The target is a Ner winged helix-turn-helix DNA-binding domain-containing protein: MTRKEDPRADWHPEIIKAEIHKRGLSFRALSIQAGYSKDSLKSVLRTPCKPYQQIVADALGVAPETIWPSRYQTESYIQKAS

The starting binder is a nanobody (VHH): QVQLVQSGGGLVQAGGSLRLSCAASVRISSIRFMGWYRQAPGKQRELVADILSDGSTDYADSGKGRFTISRDNAKNTVYLQMNRLKPEDTAVYYCHAYVYLGGYEFAWGQGTQVTVSS

Folding the sequences together gives this model.
Amino acid sequence: MTRKEDPRADWHPEIIKAEIHKRGLSFRALSIQAGYSKDSLKSVLRTPCKPYQQIVADALGVAPETIWPSRYQTESYIQKAS
Amino acid sequence: QVQLVQSGGGLVQAGGSLRLSCAASVRISSIRFMGWYRQAPGKQRELVADILSDGSTDYADSGKGRFTISRDNAKNTVYLQMNRLKPEDTAVYYCHAYVYLGGYEFAWGQGTQVTVSS
């Protein structure tokens, strides 16, 4: 059920899949085109991987930071408050 | 029609170093990312390191702390410096690039053997 969605939250994996399919594409087709193992790109739904994220974002016509804001924060410097 | 030409590689003793080079046929600024994958016999091809157009880098755990990826935009070339090599690093290393200019363009280099003897 609904907790309020954080508008800066990552897209839900099913939304990402739906947007890819809406464009006549699939993770399998993109993976094969790239010369990867079939469905390799699908791992991006669970595991951060900036190159795979770029490929999917290009397919959707948006920046990868739009799809996965949590994976593109400037975390290399960010310290926890307190 | 991006072409990648690899150089470097070869046989080295454990603890040694190698530098792999990969020259692209297009300007590096046109490339979304470049990097290296490797494939040992009987294993899946796996990421080693990549560098994205914004300069950010990513490293697989197996080479973290020992491998450094860099690029030289003037030479359209990406380098993988591999230090403190181990026999487990033995594999064929493939340069890989992704270019997006209104469509998906992927390229793989020809592969270079790296063999680390104990």

Residues are numbered sequentially along each chain, without an antibody numbering scheme. The structures and binding outcomes here all come from computation rather than experiment.

The site is largely helical. One stretch of the target presents Leu30, Gln33 and Ala34, followed by a loop carrying Tyr36, and another presents Lys50, Pro51, Gln54, Ile55, Asp58 and Ala59. The nanobody meets this mix of nonpolar and polar side chains with all three CDRs and its framework Trp108. The starting design is the first incumbent, the best design so far, on which each variant is built and against which it is judged.

## Variant 1: p.Leu52Glu/p.Tyr98Arg

Binder Leu52, in CDR2, rests against target Lys50 and Pro51. Binder Tyr98, in CDR3, lies across target Gln54, Ile55 and Asp58, hydrogen-bonding to the aspartate. The pair of mutations is predicted to be unfavorable for binding, and no reliable complex emerges. Both new charges have potential partners nearby, but perhaps these cannot repay the lost nonpolar packing.

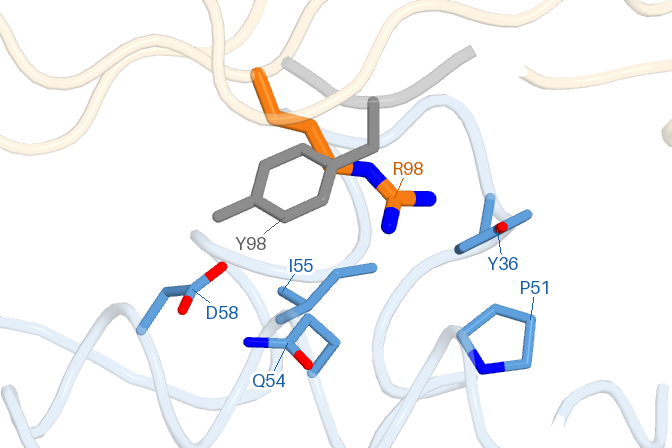
The p.Tyr98Arg mutation near target Gln54, Ile55 and Asp58, with the old side chain gray, the new one orange and target residues blue. Dashes in these pictures mark polar contacts in a single prediction; the text goes by what most predictions agree on, which may be fewer bonds.

## Variant 2: p.Phe33Leu

The binder's Phe33, in CDR1, covers target Pro51 and Ile55. The modelled complex with p.Phe33Leu binds less tightly than the incumbent's, and its geometry is uncertain. Leucine keeps the hydrophobicity, so the missing ingredient may be the ring's broad, flat face.

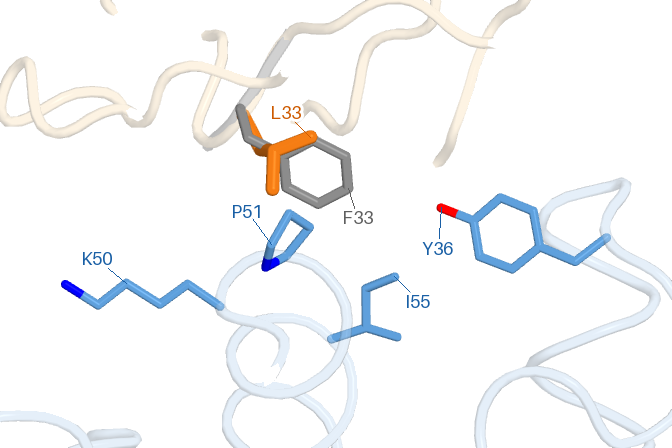
The p.Phe33Leu variant overlaid on the earlier pose, with target Pro51 and Ile55.

## Variant 3: p.Phe106Leu

In CDR3, binder Phe106 sits against target Gln33, Ala34 and Ile55. The prediction for p.Phe106Leu is that binding is down, with no dependable placement on the target. A smaller, branched side chain probably struggles to span the two helical stretches as the ring does.

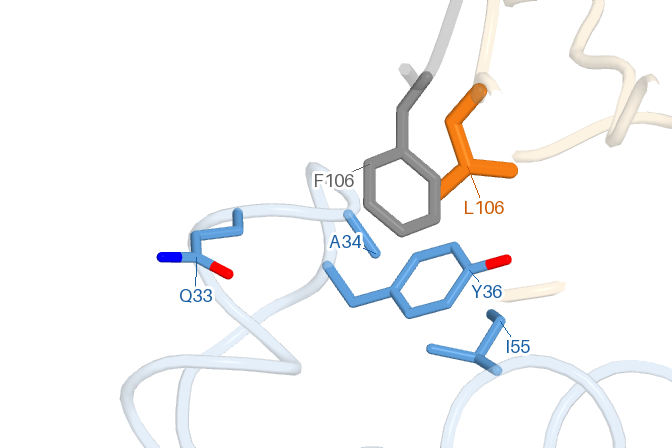
The p.Phe106Leu mutation beside target Gln33, Ala34 and Ile55.

## Variant 4: p.Phe33Arg/p.Tyr100Arg

Two binder aromatics become arginine: Phe33, over target Pro51 and Ile55, and CDR3 Tyr100, against target Asp58. Predicted binding is impaired, and the docking is unresolved. Arginine could in principle pair with the aspartate, but a charge seems ill suited to the proline and isoleucine. The two effects cannot be separated.

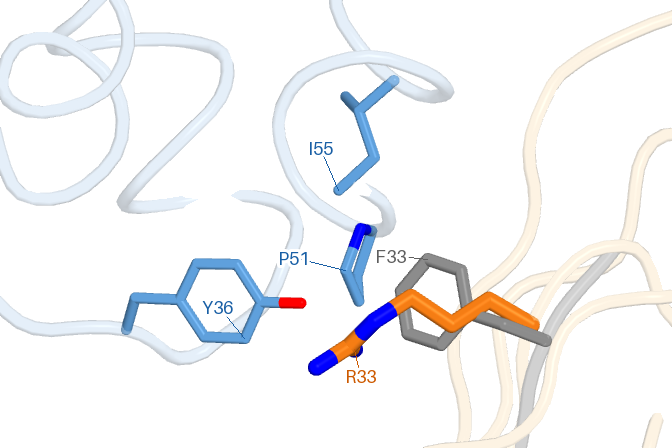
The p.Phe33Arg mutation overlaid on the earlier pose, near target Pro51 and Ile55.

## Variant 5: p.Tyr98Asp/p.Tyr104Phe

Binder Tyr98 contacts target Gln54, Ile55 and Asp58. Binder Tyr104, also in CDR3, touches target Leu30, Gln33, Ile55 and Ala59, with hydrogen bonds from its own backbone to Gln33 and to the backbone of Ala59. When both mutations enter the incumbent, computed binding is weakened and no trustworthy pose remains. The new aspartate would face the target's Asp58, and phenylalanine lacks a hydrogen-bonding hydroxyl, so either could contribute.

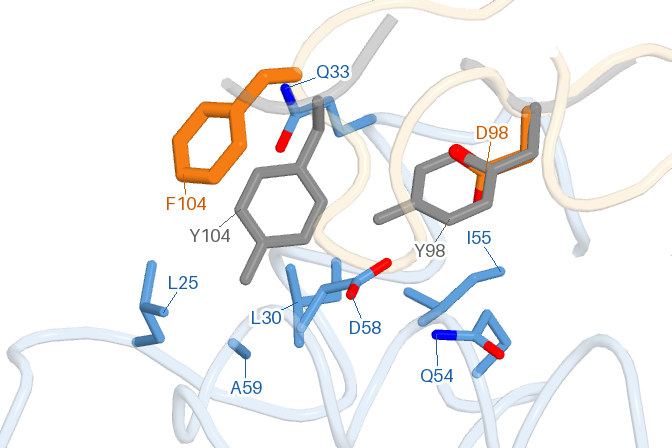
The p.Tyr98Asp/p.Tyr104Phe variant overlaid on the earlier pose, with target Leu30, Gln33, Gln54, Ile55, Asp58 and Ala59.

## Variant 6: p.His96Phe

At the base of CDR3, binder His96 both leans on and hydrogen-bonds to target Tyr36. The p.His96Phe variant is expected to bind worse, and it finds no convincing orientation. Phenylalanine keeps a ring but is larger and has no polar atoms, suggesting that the hydrogen bond or the compact fit matters.

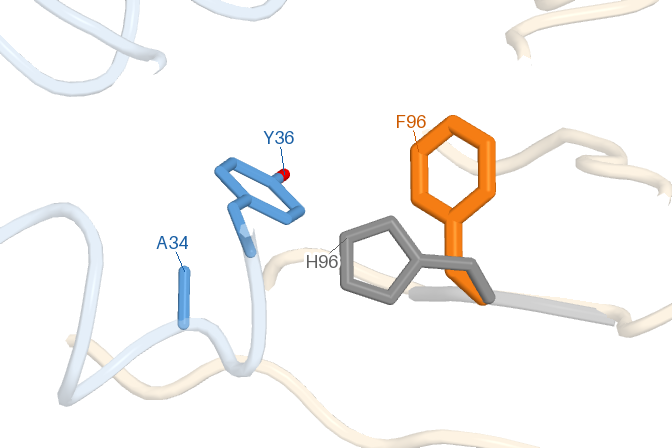
The p.His96Phe variant overlaid on the earlier pose, beside target Ala34 and Tyr36.

## Variant 7: p.Phe33Asn

A small amide replaces the binder ring that covers target Pro51 and Ile55. The p.Phe33Asn mutation is computed to be unfavorable for binding, leaving the pose in doubt. Asparagine presumably offers too little surface, and these nonpolar side chains give it nothing to hydrogen-bond with.

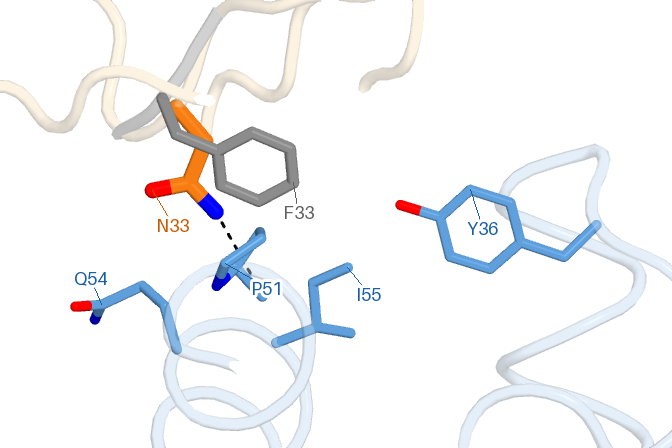
The p.Phe33Asn mutation near target Pro51 and Ile55.

## Variant 8: p.Asp58Phe

The binder's own Asp58, in CDR2, has no consistent contact with the target. The complex with p.Asp58Phe is predicted to bind far more tightly, and this variant becomes the incumbent.

The new ring settles on target Cys49 and Pro51. The binder's framework joins in too: Tyr37 touches target Tyr36 and hydrogen-bonds to target Tyr52, which binder Leu47 also meets. In CDR3, Tyr100 leaves target Asp58, and Tyr104 gives up target Leu30 and its backbone bond to Gln33. Replacing an idle charge with an aromatic face probably extends the nonpolar interface enough to outweigh those losses.

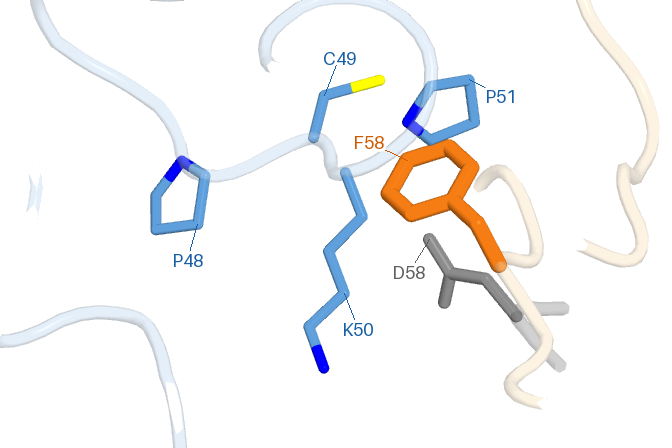
The p.Asp58Phe mutation with target Pro48, Cys49, Lys50 and Pro51.

## Variant 9: p.Phe33Val/p.Leu52Arg

Binder Phe33 and Leu52 share target Pro51, with the first also reaching Ile55 and the second Lys50. The prediction for this pair is that binding is sharply down, without a credible complex. Valine may leave a gap, and arginine would bring positive charge toward the target lysine; both are plausible causes.

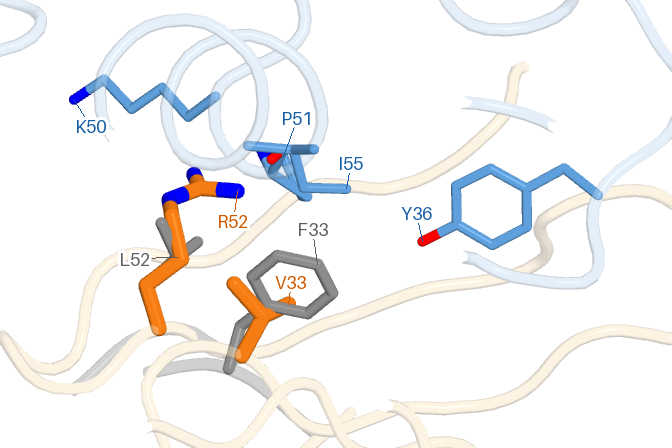
The p.Phe33Val/p.Leu52Arg variant overlaid on the earlier pose, with target Lys50, Pro51 and Ile55.

## Variant 10: p.Phe33Ile

This time isoleucine stands in for binder Phe33 over target Pro51 and Ile55. Modelled binding under p.Phe33Ile is severely impaired, and the nanobody cannot be placed with confidence. Taken with the leucine result, this suggests that ring size and shape count beyond simple hydrophobicity.

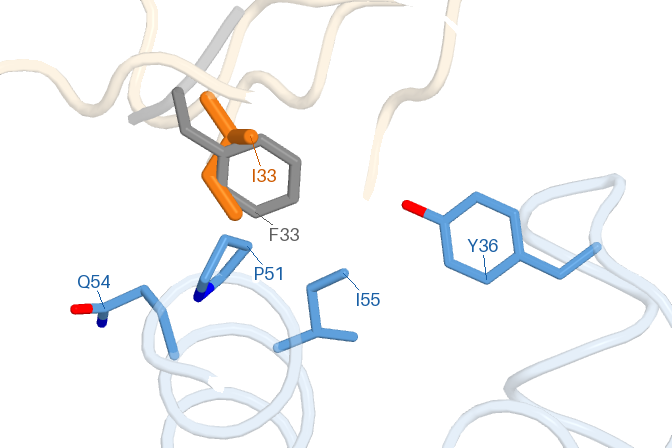
The p.Phe33Ile mutation beside target Pro51 and Ile55.

## Variant 11: p.His96Phe/p.Tyr104Asn

Binder His96 still engages target Tyr36, while in this incumbent binder Tyr104 touches and hydrogen-bonds to target Asp58. With both mutations introduced, predicted binding is greatly weakened and no clear pose survives. Since p.His96Phe alone hurt the starting design, it may suffice here, leaving the asparagine's effect unknown.

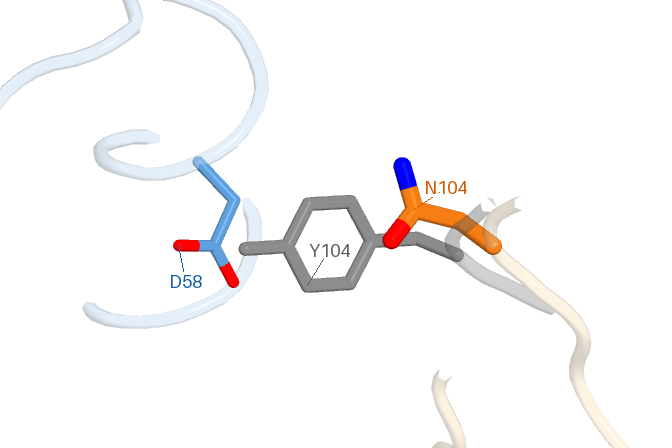
The p.Tyr104Asn mutation overlaid on the earlier pose, with target Asp58.

## Variant 12: p.Asp50Leu

Binder Asp50, in CDR2, lies against target Pro51. The p.Asp50Leu variant is expected to bind better, and it takes over as the incumbent, retaining Phe58.

Leucine touches the same proline, so the likely benefit is a better chemical match: a carboxylate is costly to shield from water beside a nonpolar ring. CDR3 also adjusts. Binder Tyr100 regains target Asp58 and hydrogen-bonds to its backbone, while binder Tyr104 trades packing on that aspartate for target Leu30.

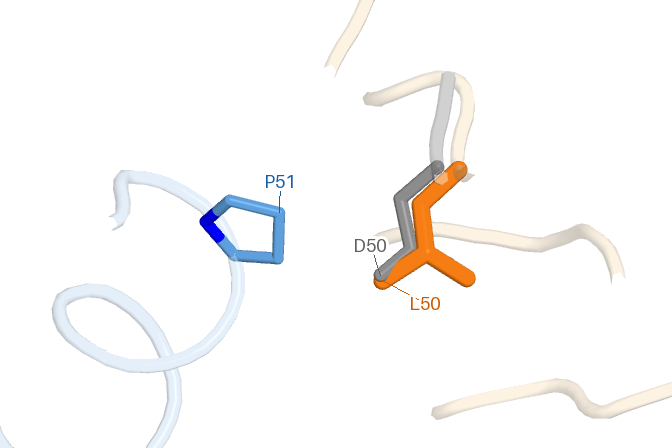
The p.Asp50Leu mutation next to target Pro51.

## Variant 13: p.Arg32Asn/p.Phe106Ile

In CDR1, binder Arg32 lies along target Gln54 and forms a salt bridge with target Asp58. Binder Phe106 bridges target Gln33, Ala34 and Ile55. The combination is predicted to be highly unfavorable for binding and yields no reliable arrangement. It removes both a charge pair and an aromatic contact, and either loss could be responsible.

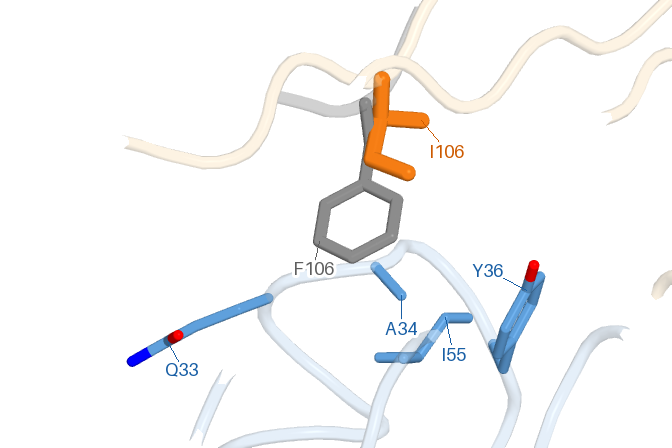
The p.Phe106Ile mutation near target Gln33, Ala34 and Ile55.

## Variant 14: p.Phe58Tyr/p.Tyr104Arg

Binder Phe58 covers target Cys49 and Pro51, and binder Tyr104 now rests on target Leu30 and Gln33. The modelled complex with both mutations binds more tightly, so both pass into the new incumbent.

Tyr58 keeps the phenylalanine's contacts. Arg104 lies along target Leu30 and Ala59 and hydrogen-bonds to Gln33, although binder Tyr100 loses its bond to the backbone of target Asp58. Arginine's long stem and polar tip seem well suited to this mixed surface, but the gain cannot be assigned to either mutation alone.

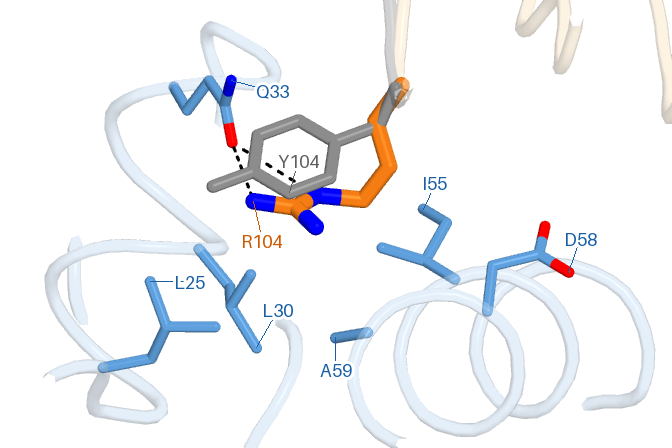
The p.Tyr104Arg mutation among target Leu30, Gln33 and Ala59.

## Variant 15: p.Arg32Pro/p.Leu50Pro

Prolines replace binder Arg32, which contacts target Gln54 and Asp58, and binder Leu50, which meets target Pro51. Computed binding is steeply down, and the complex is poorly defined. Besides removing the salt bridge, these mutations restrict the backbone and delete its amide hydrogens, which could distort the binding surface.

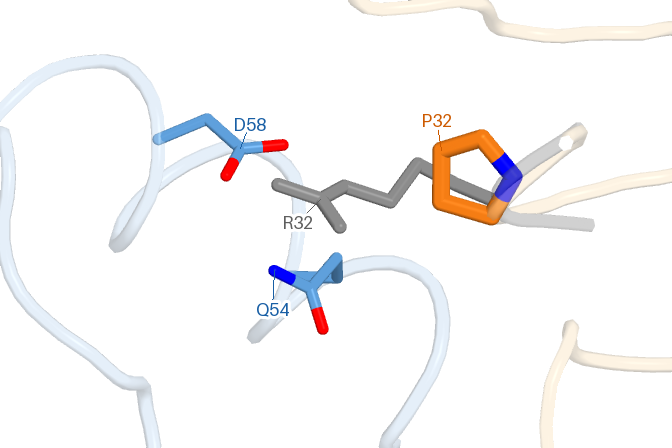
The p.Arg32Pro mutation overlaid on the earlier pose, with target Gln54 and Asp58.

## Variant 16: p.Tyr98Lys/p.Arg104Tyr

Binder Tyr98 spans target Gln54, Ile55 and Asp58, while binder Arg104 engages target Leu30, Gln33 and Ala59. Predicted binding under the two mutations is strongly impaired.

Lys98 keeps target Ile55 and forms a salt bridge with Asp58, but loses Gln54. The restored Tyr104 touches only that same aspartate, which binder Tyr100 no longer reaches. Apparently one new salt bridge does not make up for thinner contact at several positions.

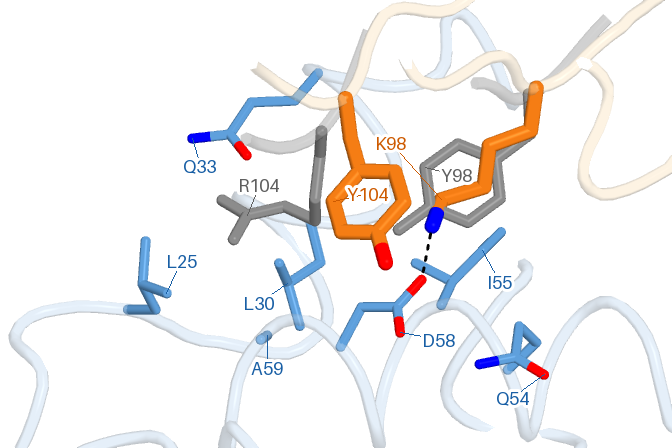
The p.Tyr98Lys/p.Arg104Tyr mutations with target Leu30, Gln33, Gln54, Ile55, Asp58 and Ala59.

## Variant 17: p.Tyr98Ser

Here binder Tyr98 changes alone, from its seat on target Gln54, Ile55 and Asp58. When p.Tyr98Ser is introduced, expected binding is much weakened and the pose becomes uncertain. Serine retains a hydroxyl, but the ring is probably needed both to cover the helix and to carry that hydroxyl out to the aspartate.

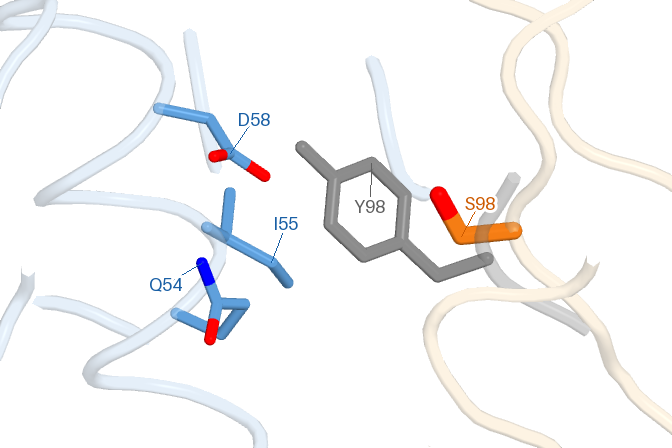
The p.Tyr98Ser variant overlaid on the earlier pose, with target Gln54, Ile55 and Asp58.

## Variant 18: p.Tyr58Ser/p.Arg104Lys

Binder Tyr58 sits on target Cys49 and Pro51, and binder Arg104 contacts target Leu30, Gln33 and Ala59. This variant is predicted to bind worse. Ser58 keeps the proline but loses the cysteine; Lys104 keeps the leucine and the hydrogen bond to the glutamine but loses the alanine. Each smaller side chain covers less of the target, which plausibly explains the decline.

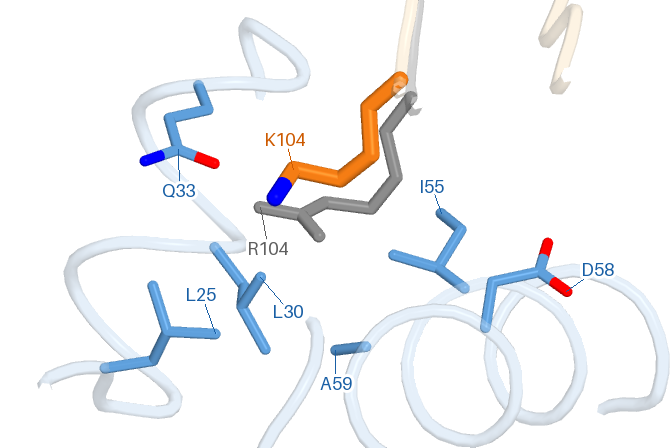
The p.Arg104Lys mutation near target Leu30, Gln33 and Ala59.

## Variant 19: p.Phe106Gln

Glutamine replaces binder Phe106 between target Gln33, Ala34 and Ile55. The p.Phe106Gln mutation is computed to be very unfavorable for binding, with no dependable pose. As with leucine, the ring's breadth is gone, and a polar amide is presumably a poor partner for alanine and isoleucine.

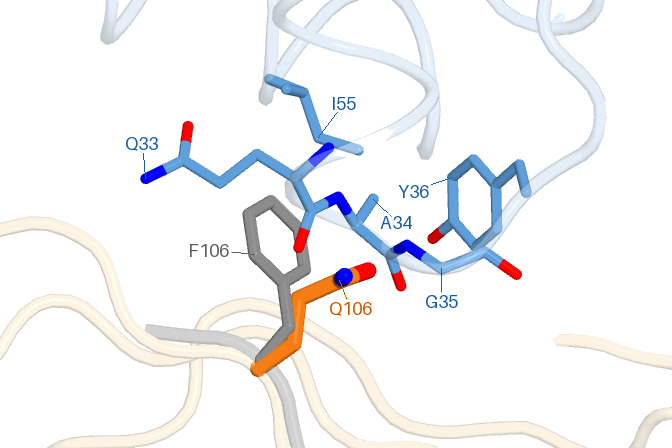
The p.Phe106Gln mutation beside target Gln33, Ala34 and Ile55.

## What the target asks of a binder

The best design overall is variant 14, which differs from the start by p.Asp50Leu/p.Asp58Tyr/p.Tyr104Arg. It has a confidently modelled interface and is predicted to bind far better than the starting nanobody.

Its sequence is: QVQLVQSGGGLVQAGGSLRLSCAASVRISSIRFMGWYRQAPGKQRELVALILSDGSTYYADSGKGRFTISRDNAKNTVYLQMNRLKPEDTAVYYCHAYVYLGGREFAWGQGTQVTVSS

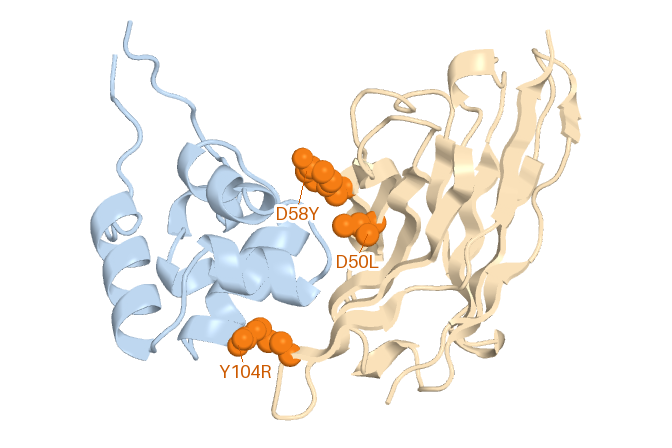
The final complex, with the target pale blue, the binder pale orange and the side chains that differ from the start shown as orange spheres.

The predictions favor nonpolar cover around target Pro51, supplied by binder Phe33, Leu50, Leu52 and an aromatic at 58 that also reaches target Cys49. Binder Tyr37 and Leu47 extend this surface to target Tyr52. Around target Ile55 they favor rings, since binder Phe33, Tyr98 and Phe106 each lose ground when replaced alone, even by aliphatic residues at 33 and 106.

Polar groups appear most useful where they also pack. Binder His96 and Tyr98 do both jobs, against target Tyr36 and Asp58 respectively. Binder Arg32 pairs with that aspartate, and Arg104 hydrogen-bonds to target Gln33 while lying on Leu30 and Ala59, though the evidence for both arginines, as for Leu52, comes only from paired mutations.

The predictions argue against leaving acidic side chains near target Pro51, shrinking the aromatics, removing the polar ring at binder position 96, or trading broad packing for a possible salt bridge. The prolines, tried only together, also look best avoided. The clearest modelled gains come from keeping the aromatic core and turning idle or mismatched charges beside it into nonpolar contact.